Varying a minibinder against a MerR family regulator

The surface our binder covers is a mostly helical patch on a MerR family transcriptional regulator from Actinomycetota. It runs from a histidine in a loop, past a threonine and an isoleucine, to neighbouring arginines. The binder is a helical miniprotein of 63 residues. Nothing here is measured in a laboratory: every structure and every effect on binding is a computed prediction.

The target sequence: MERETHAVYVISVAAEIAGVHPQTLRIYERRGLLQPARTSGGNRRYSNADIRRLQRIAELANAGMNLEGIRQVLELESEVVRLRHEVEQLRNELLTASRQRRESNELVPLHQAITLFGRTPSIFRDKR

The starting binder: SLMDEVERLVEEIYEAETDAEFDAIFDKFLRAFAEHGGPIDLAAEDLFLRTFEFVIAAKRAAQ

Folding the sequences together gives this model.
Amino acid sequence: MERETHAVYVISVAAEIAGVHPQTLRIYERRGLLQPARTSGGNRRYSNADIRRLQRIAELANAGMNLEGIRQVLELESEVVRLRHEVEQLRNELLTASRQRRESNELVPLHQAITLFGRTPSIFRDKR
Amino acid sequence: SLMDEVERLVEEIYEAETDAEFDAIFDKFLRAFAEHGGPIDLAAEDLFLRTFEFVIAAKRAAQ
């Protein structure tokens, strides 16, 4: 089974798929646009994720963006993905906390209610 | 300067027709880049790459 980050393609194949000269990929690497894996012999290998990144670079270059601009856009796109994931995680935590409060109100013994309200300063730390 | 060399290479890029010619031009750029001892001239590198990739794409579109 092929994984998204599994390094599959040699530089010549990656360049052909991306529609650029093979040495252009080395410049992209030096400019910080991608970081392919290396074999023990030092040869570059490109994953499917690397290929999609190369295709995105080609799109931005065709729009007239220089490589520094492309680098910054790619960084921002990655940050947007991270932030969206964080928002979803916070939403799920809020929904979980709301459900646990309803369940707690029906069934919590008095002893546990006292603990919850005032004397557990690290409610977000693992209490085990 | 690296920009001066790139300006000369741009002329060679527009005249190139074979893959071997394009490879030789890229090698000339990489050599000029390596021989430069000053700050990296990213504008020269951007000009080279954009011109190089434009001409290759135009050659492919003419097929």
């Amino acid at each position: 089974m092929e994984r998204e980050t599994h390094a599959v393609y040699v530089i010549s194949v990656a360049a052909e798929i991306a529609g650029v000269h093979p040495q252009t990929l080395r410049i992209y690497e030096r400019r910080g646009l991608l970081q392919p894996a290396r074999t023990s012999g030092g040869n570059r290998r490109y994953s499917n994720a690397d290929i999609r990144r190369l295709q995105r670079i080609a799109e931005l270059a065709n729009a007239g963006m220089n490589l520094e601009g492309i680098r910054q856009v790619l960084e921002l796109e990655s940050e947007v993905v991270r932030l969206r994931h964080e928002v979803e995680q916070l939403r799920n935590e809020l929904l979980t906390a709301s459900r646990q409060r309803r369940e707690s109100n029906e069934l919590v013994p008095l002893h546990q209610a006292i603990t919850l309200f005032g004397r557990t300063p690290s409610i977000f730390r693992d209490k085990r | 300067s690296l920009m001066d060399e790139v300006e000369r290479l741009v002329e060679e890029i527009y005249e190139a027709e074979t893959d071997a010619e394009f490879d030789a031009i890229f090698d000339k750029f990489l050599r000029a880049f390596a021989e430069h001892g000053g700050p990296i001239d990213l504008a020269a590198e951007d000009l080279f790459l954009r011109t190089f990739e434009f001409v290759i794409a135009a050659k492919r579109a003419a097929q």

At the outset, the binder's second helix lays Phe26 across the target's His21, Gln23, Thr24 and Ile27. Its third helix brings Glu45, Leu49 and Glu53 alongside. Every change is made in the binder, and each variant is built on the running best and compared with it.

We begin with glutamate in place of Phe33, and the variant is predicted to bind better. The phenylalanine rests against the target's Arg30, whereas glutamate answers that positive charge with a salt bridge. The binder's Ile40 also settles against Arg30. Charge pairing is the likely benefit, and Glu33 is carried forward.

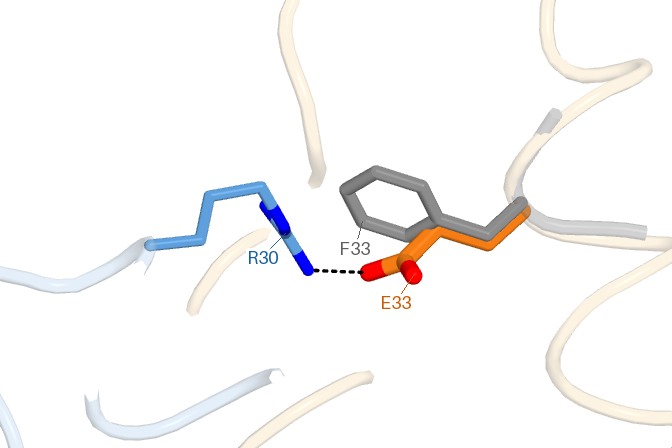
Glutamate in place of Phe33 beside target Arg30, with the old side chain gray, the new one orange and the target residue blue. Here and below, any dashes link polar atoms that lie close in one sampled model; the text goes by what most predictions agree on, which may be fewer bonds.

Next come histidine in place of Glu33 and tyrosine in place of Leu42. This pair is far less likely to bind, by the model. It gives up the acid that pairs with target Arg30 and the leucine that lies against target Arg31. No reliable bound structure emerges to show what replaces them.

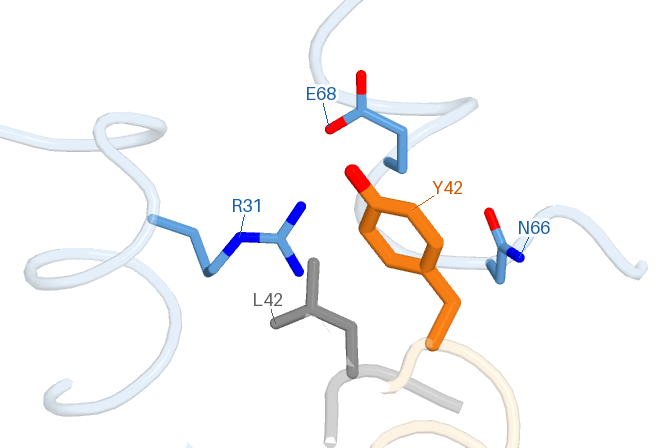
Tyrosine in place of Leu42, with target Arg31, Asn66 and Glu68.

Tryptophan in place of Leu42, with isoleucine in place of Glu45, is expected to reduce affinity sharply. The tryptophan keeps contact with target Arg31 and reaches Leu67 and Glu68 too. But Glu45 lies against target Ile27 and forms salt bridges with Arg30 and Arg31, while isoleucine only grazes the surface. The binder's Asp46 also loses its bridge to Arg31, although Glu33 gains one. The added packing apparently cannot repay the disturbed charge pairing.

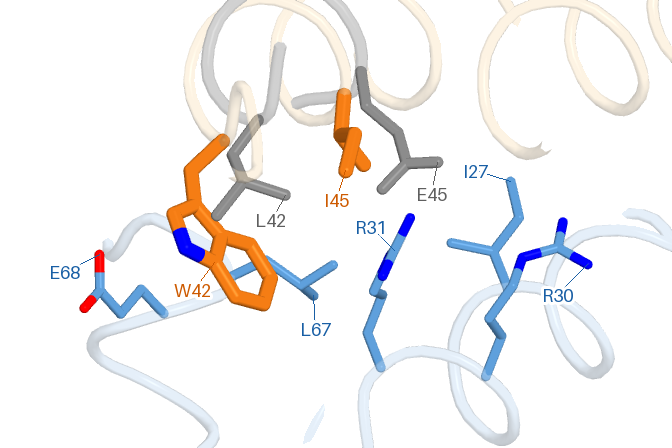
Tryptophan in place of Leu42 and isoleucine in place of Glu45, with target Ile27, Arg30, Arg31, Leu67 and Glu68.

With aspartate in place of Leu42 and serine in place of Glu53, the design is predicted to bind far worse. Glu53 touches target Val20 and hydrogen-bonds to Thr24 and the backbone of His21. Serine is probably too short to do the same, and aspartate lacks leucine's greasy surface for target Arg31, but the variant's placement is too uncertain to check either idea.

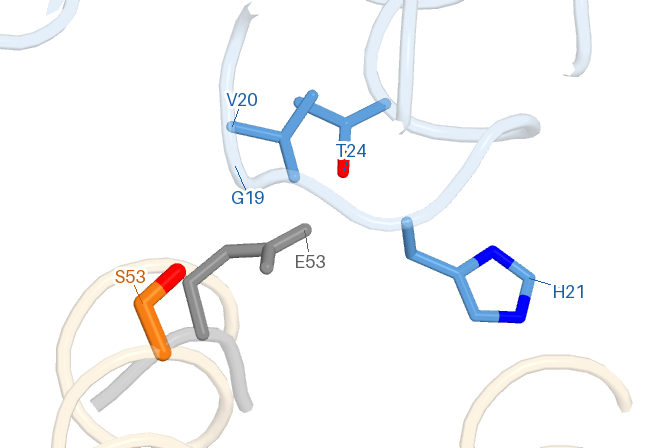
Serine in place of Glu53, with target Gly19, Val20, His21 and Thr24.

Now take tyrosine in place of Leu42 alone. By the model, it is much less likely to bind. Leucine fits against target Arg31, while the tyrosine variant finds no convincing fit, perhaps because the ring is too large. So this change does harm even with Glu33 intact.

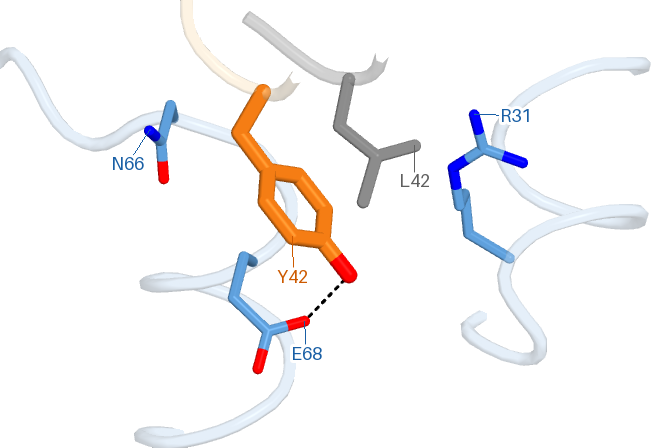
Tyrosine in place of Leu42, near target Arg31, Asn66 and Glu68.

Tyrosine in place of Leu30 and glutamate in place of Asp46 are together expected to reduce affinity greatly. Position 30 trades target Gln23 for Arg26, Ile27 and Arg30, while position 46 loses its salt bridge to target Arg31 and merely brushes Asn66. The binder's Asp27 gains a bridge to target Arg26, but its Asp23 and Phe26 both let go of target His21. The new contacts seem to come at the cost of more useful ones.

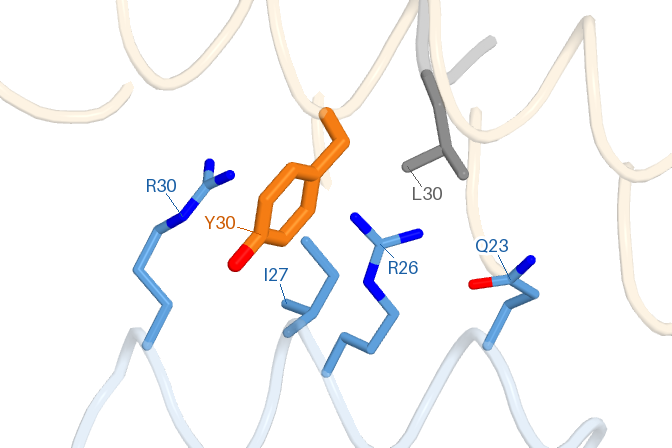
Tyrosine in place of Leu30, with target Gln23, Arg26, Ile27 and Arg30.

The next variant has glutamate in place of Asp27 and arginine in place of Phe54, and it is predicted to bind better. Neither position holds a lasting contact with the target, before or after, so contacts do not explain this. Glutamate generally suits a helix better than aspartate, and arginine suits solvent better than phenylalanine, so the benefit may lie within the binder. Both changes join Glu33 in the running best.

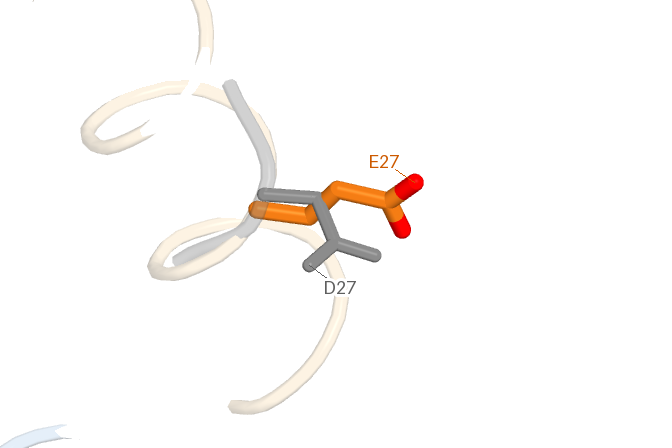
Glutamate in place of Asp27, with no target residue near enough to draw.

Glutamine in place of Ile40, with valine in place of Leu49, is predicted to bind about equally well. Position 40, in a loop, leaves target Arg30, and the binder's Pro39 takes up that contact, possibly compensating. The smaller valine keeps target Ile27 but loses Thr24. Neither change is kept.

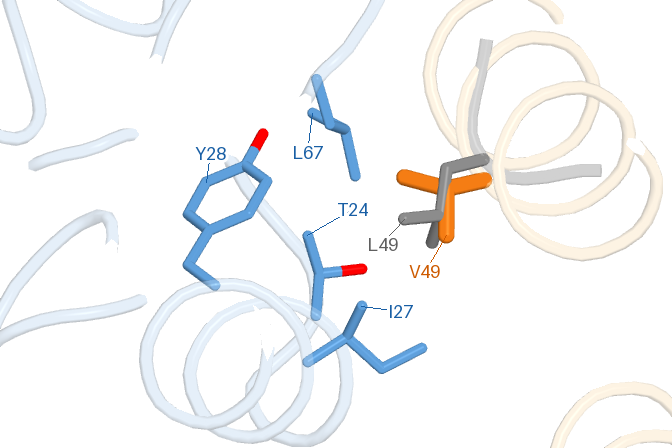
Valine in place of Leu49, with target Thr24, Ile27, Tyr28 and Leu67.

Consider aspartate in place of both Phe29 and Glu45. The result is far less likely to bind, by the model, and has no dependable bound arrangement. Phe29 only skims target Ile27, so its ring may matter more to the binder's own fold. Shortening Glu45 could also weaken its hold on Ile27 and the target's arginines.

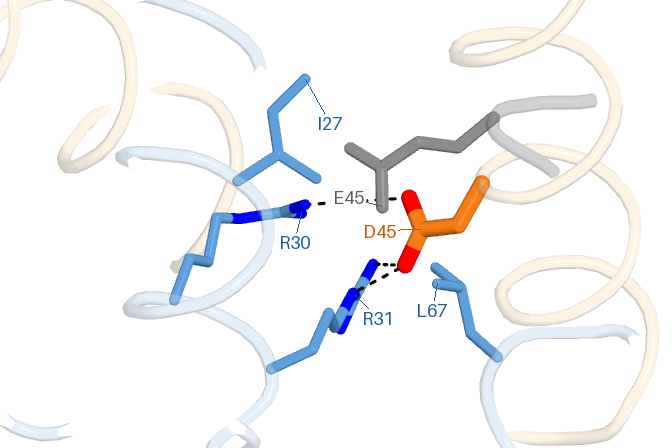
Aspartate in place of Glu45, with target Ile27, Arg30, Arg31 and Leu67.

Glutamine in place of Phe26 is expected to reduce affinity severely. The ring spans target His21, Gln23, Thr24 and Ile27, and without it the binder cannot be placed with confidence. A flexible polar side chain is presumably a poor substitute for that broad, nonpolar face.

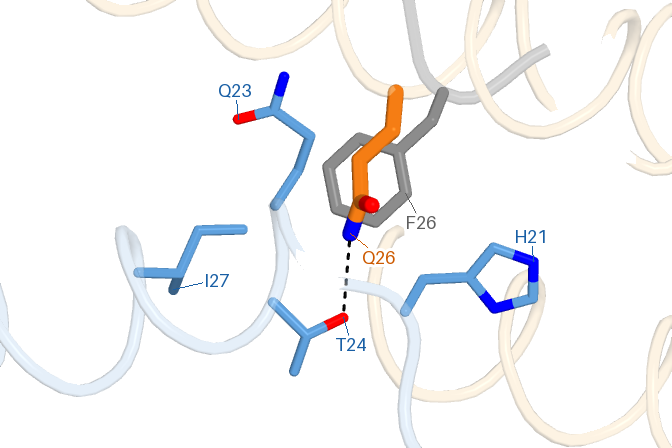
Glutamine in place of Phe26, with target His21, Gln23, Thr24 and Ile27.

With aspartate in place of both Glu33 and Glu45, the binder is predicted to bind much worse. Both glutamates pair with target Arg30, and Glu45 also meets Arg31 and Ile27. The variant's own contacts are uncertain, but its charge is unchanged, which points to shorter reach or less stable helices.

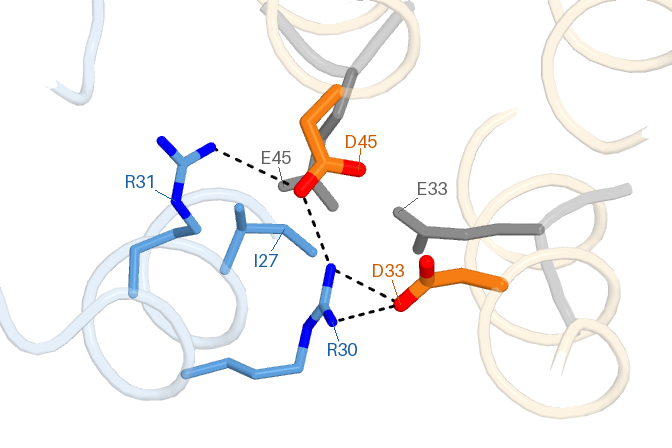
Aspartate in place of Glu33 and Glu45, with target Ile27, Arg30 and Arg31.

Tyrosine in place of Arg54 makes the design less likely to bind, by the model. Neither side chain steadily engages the target, though the binder's Leu30 loses touch with target Gln23. The effect looks indirect, and Arg54 stays.

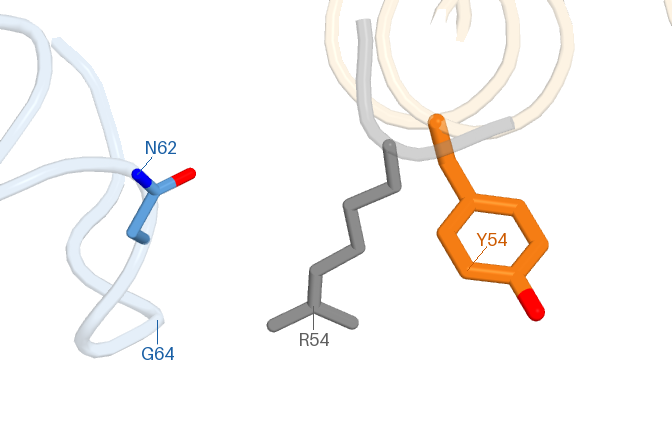
Tyrosine in place of Arg54, with target Asn62 and Gly64.

Leucine in place of Phe26, combined with lysine in place of Phe52, is predicted to bind far worse. Both original rings lie against target His21, and the variant yields no trustworthy complex. Losing the aromatic cover around that histidine is a plausible cause, though we cannot divide the blame.

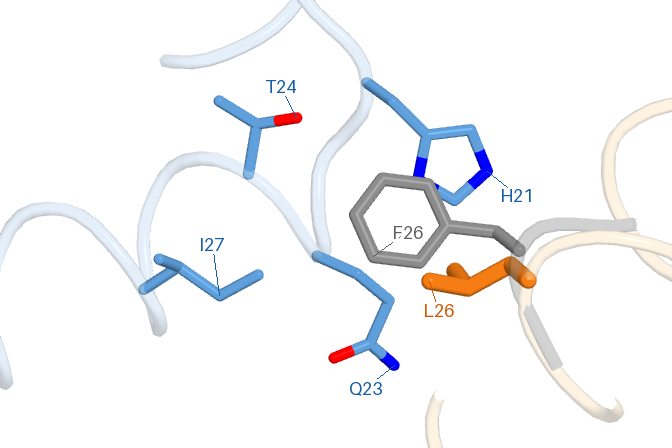
Leucine in place of Phe26, overlaid on the earlier design's pose, with target His21, Gln23, Thr24 and Ile27.

Histidine in place of Leu42 and arginine in place of Ile56 are together expected to enhance affinity. Histidine preserves the packing against target Arg31. Arginine reaches target His21, whereas isoleucine has no regular partner, and the binder's Arg60 gains a salt bridge with target Glu16. The wider footprint may be the reason, though neither change is tested alone. Both enter the running best.

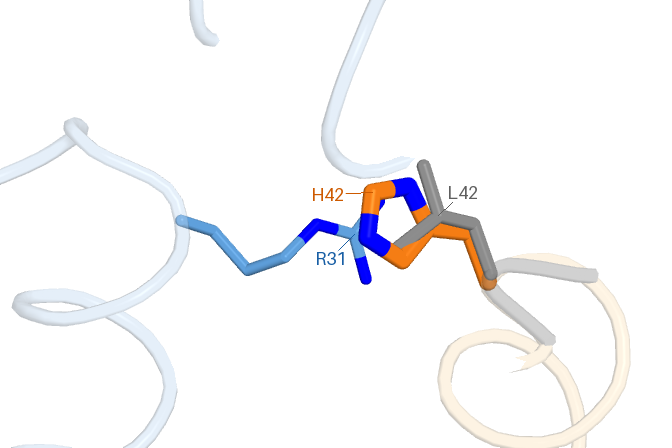
Histidine in place of Leu42, with target Arg31.

Then we have aspartate in place of Glu45 and glutamate in place of Arg60, a variant far less likely to bind, by the model. Asp45 still bridges target Arg30 and Arg31, and the binder's His42 adds a hydrogen bond to Arg31. However, position 45 no longer rests on target Ile27, and reversing the charge at position 60 breaks the bridge to target Glu16. Either loss could matter.

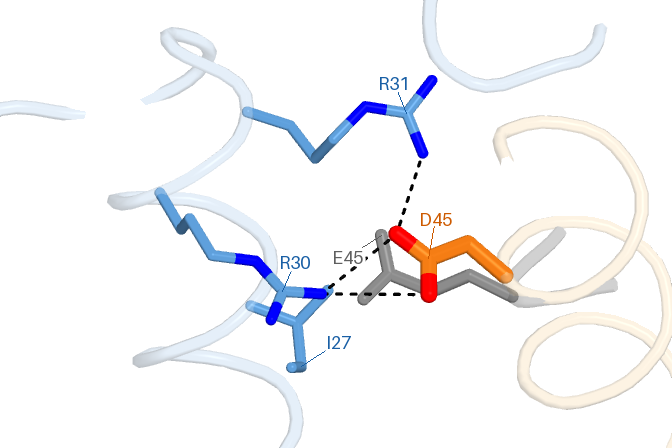
Aspartate in place of Glu45, with target Ile27, Arg30 and Arg31.

Isoleucine in place of Leu49, with leucine in place of Glu53, is expected to reduce affinity steeply. Leu49 sits on target Thr24 and Ile27, and isoleucine's different branching may fit less well. At position 53, a leucine side chain cannot make glutamate's hydrogen bonds to target Thr24 and the His21 backbone. With no clear binding geometry for the variant, their part in the outcome remains an inference.

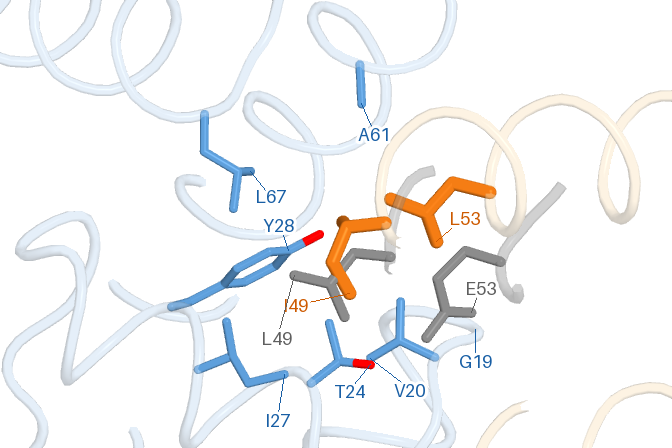
Leucine in place of Glu53 and isoleucine in place of Leu49, with target Gly19, Val20, Thr24, Ile27, Tyr28, Ala61 and Leu67.

The best design overall therefore carries Glu27, Glu33, His42, Arg54 and Arg56. It is predicted to bind far better than the start, and its interface is modelled with confidence.

Its sequence: SLMDEVERLVEEIYEAETDAEFDAIFEKFLRAEAEHGGPIDHAAEDLFLRTFERVRAAKRAAQ

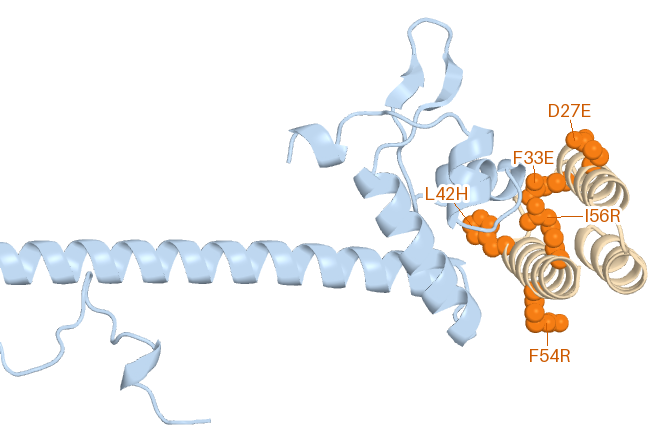
The final complex, with the target pale blue, the binder pale orange and the side chains that differ from the start as orange spheres.

So what does this target want? The predictions favor a broad nonpolar ring at binder position 26, with Phe52 and Arg56 joining it around target His21. They favor hydrophobic packing from position 49 onto target Ile27, and a glutamate at 53 that can hydrogen-bond to target Thr24 and the His21 backbone. Opposite the target's Arg30 and Arg31 they favor the acids Glu33, Glu45 and Asp46, with leucine or histidine at 42. Opposite target Glu16, they favor arginine at 60.

The predictions argue most directly against glutamine at 26 and tyrosine at 42 or 54. On the less certain evidence of paired changes, they also advise against shortening or removing the interface glutamates, enlarging Leu30, or reversing the charge at 60.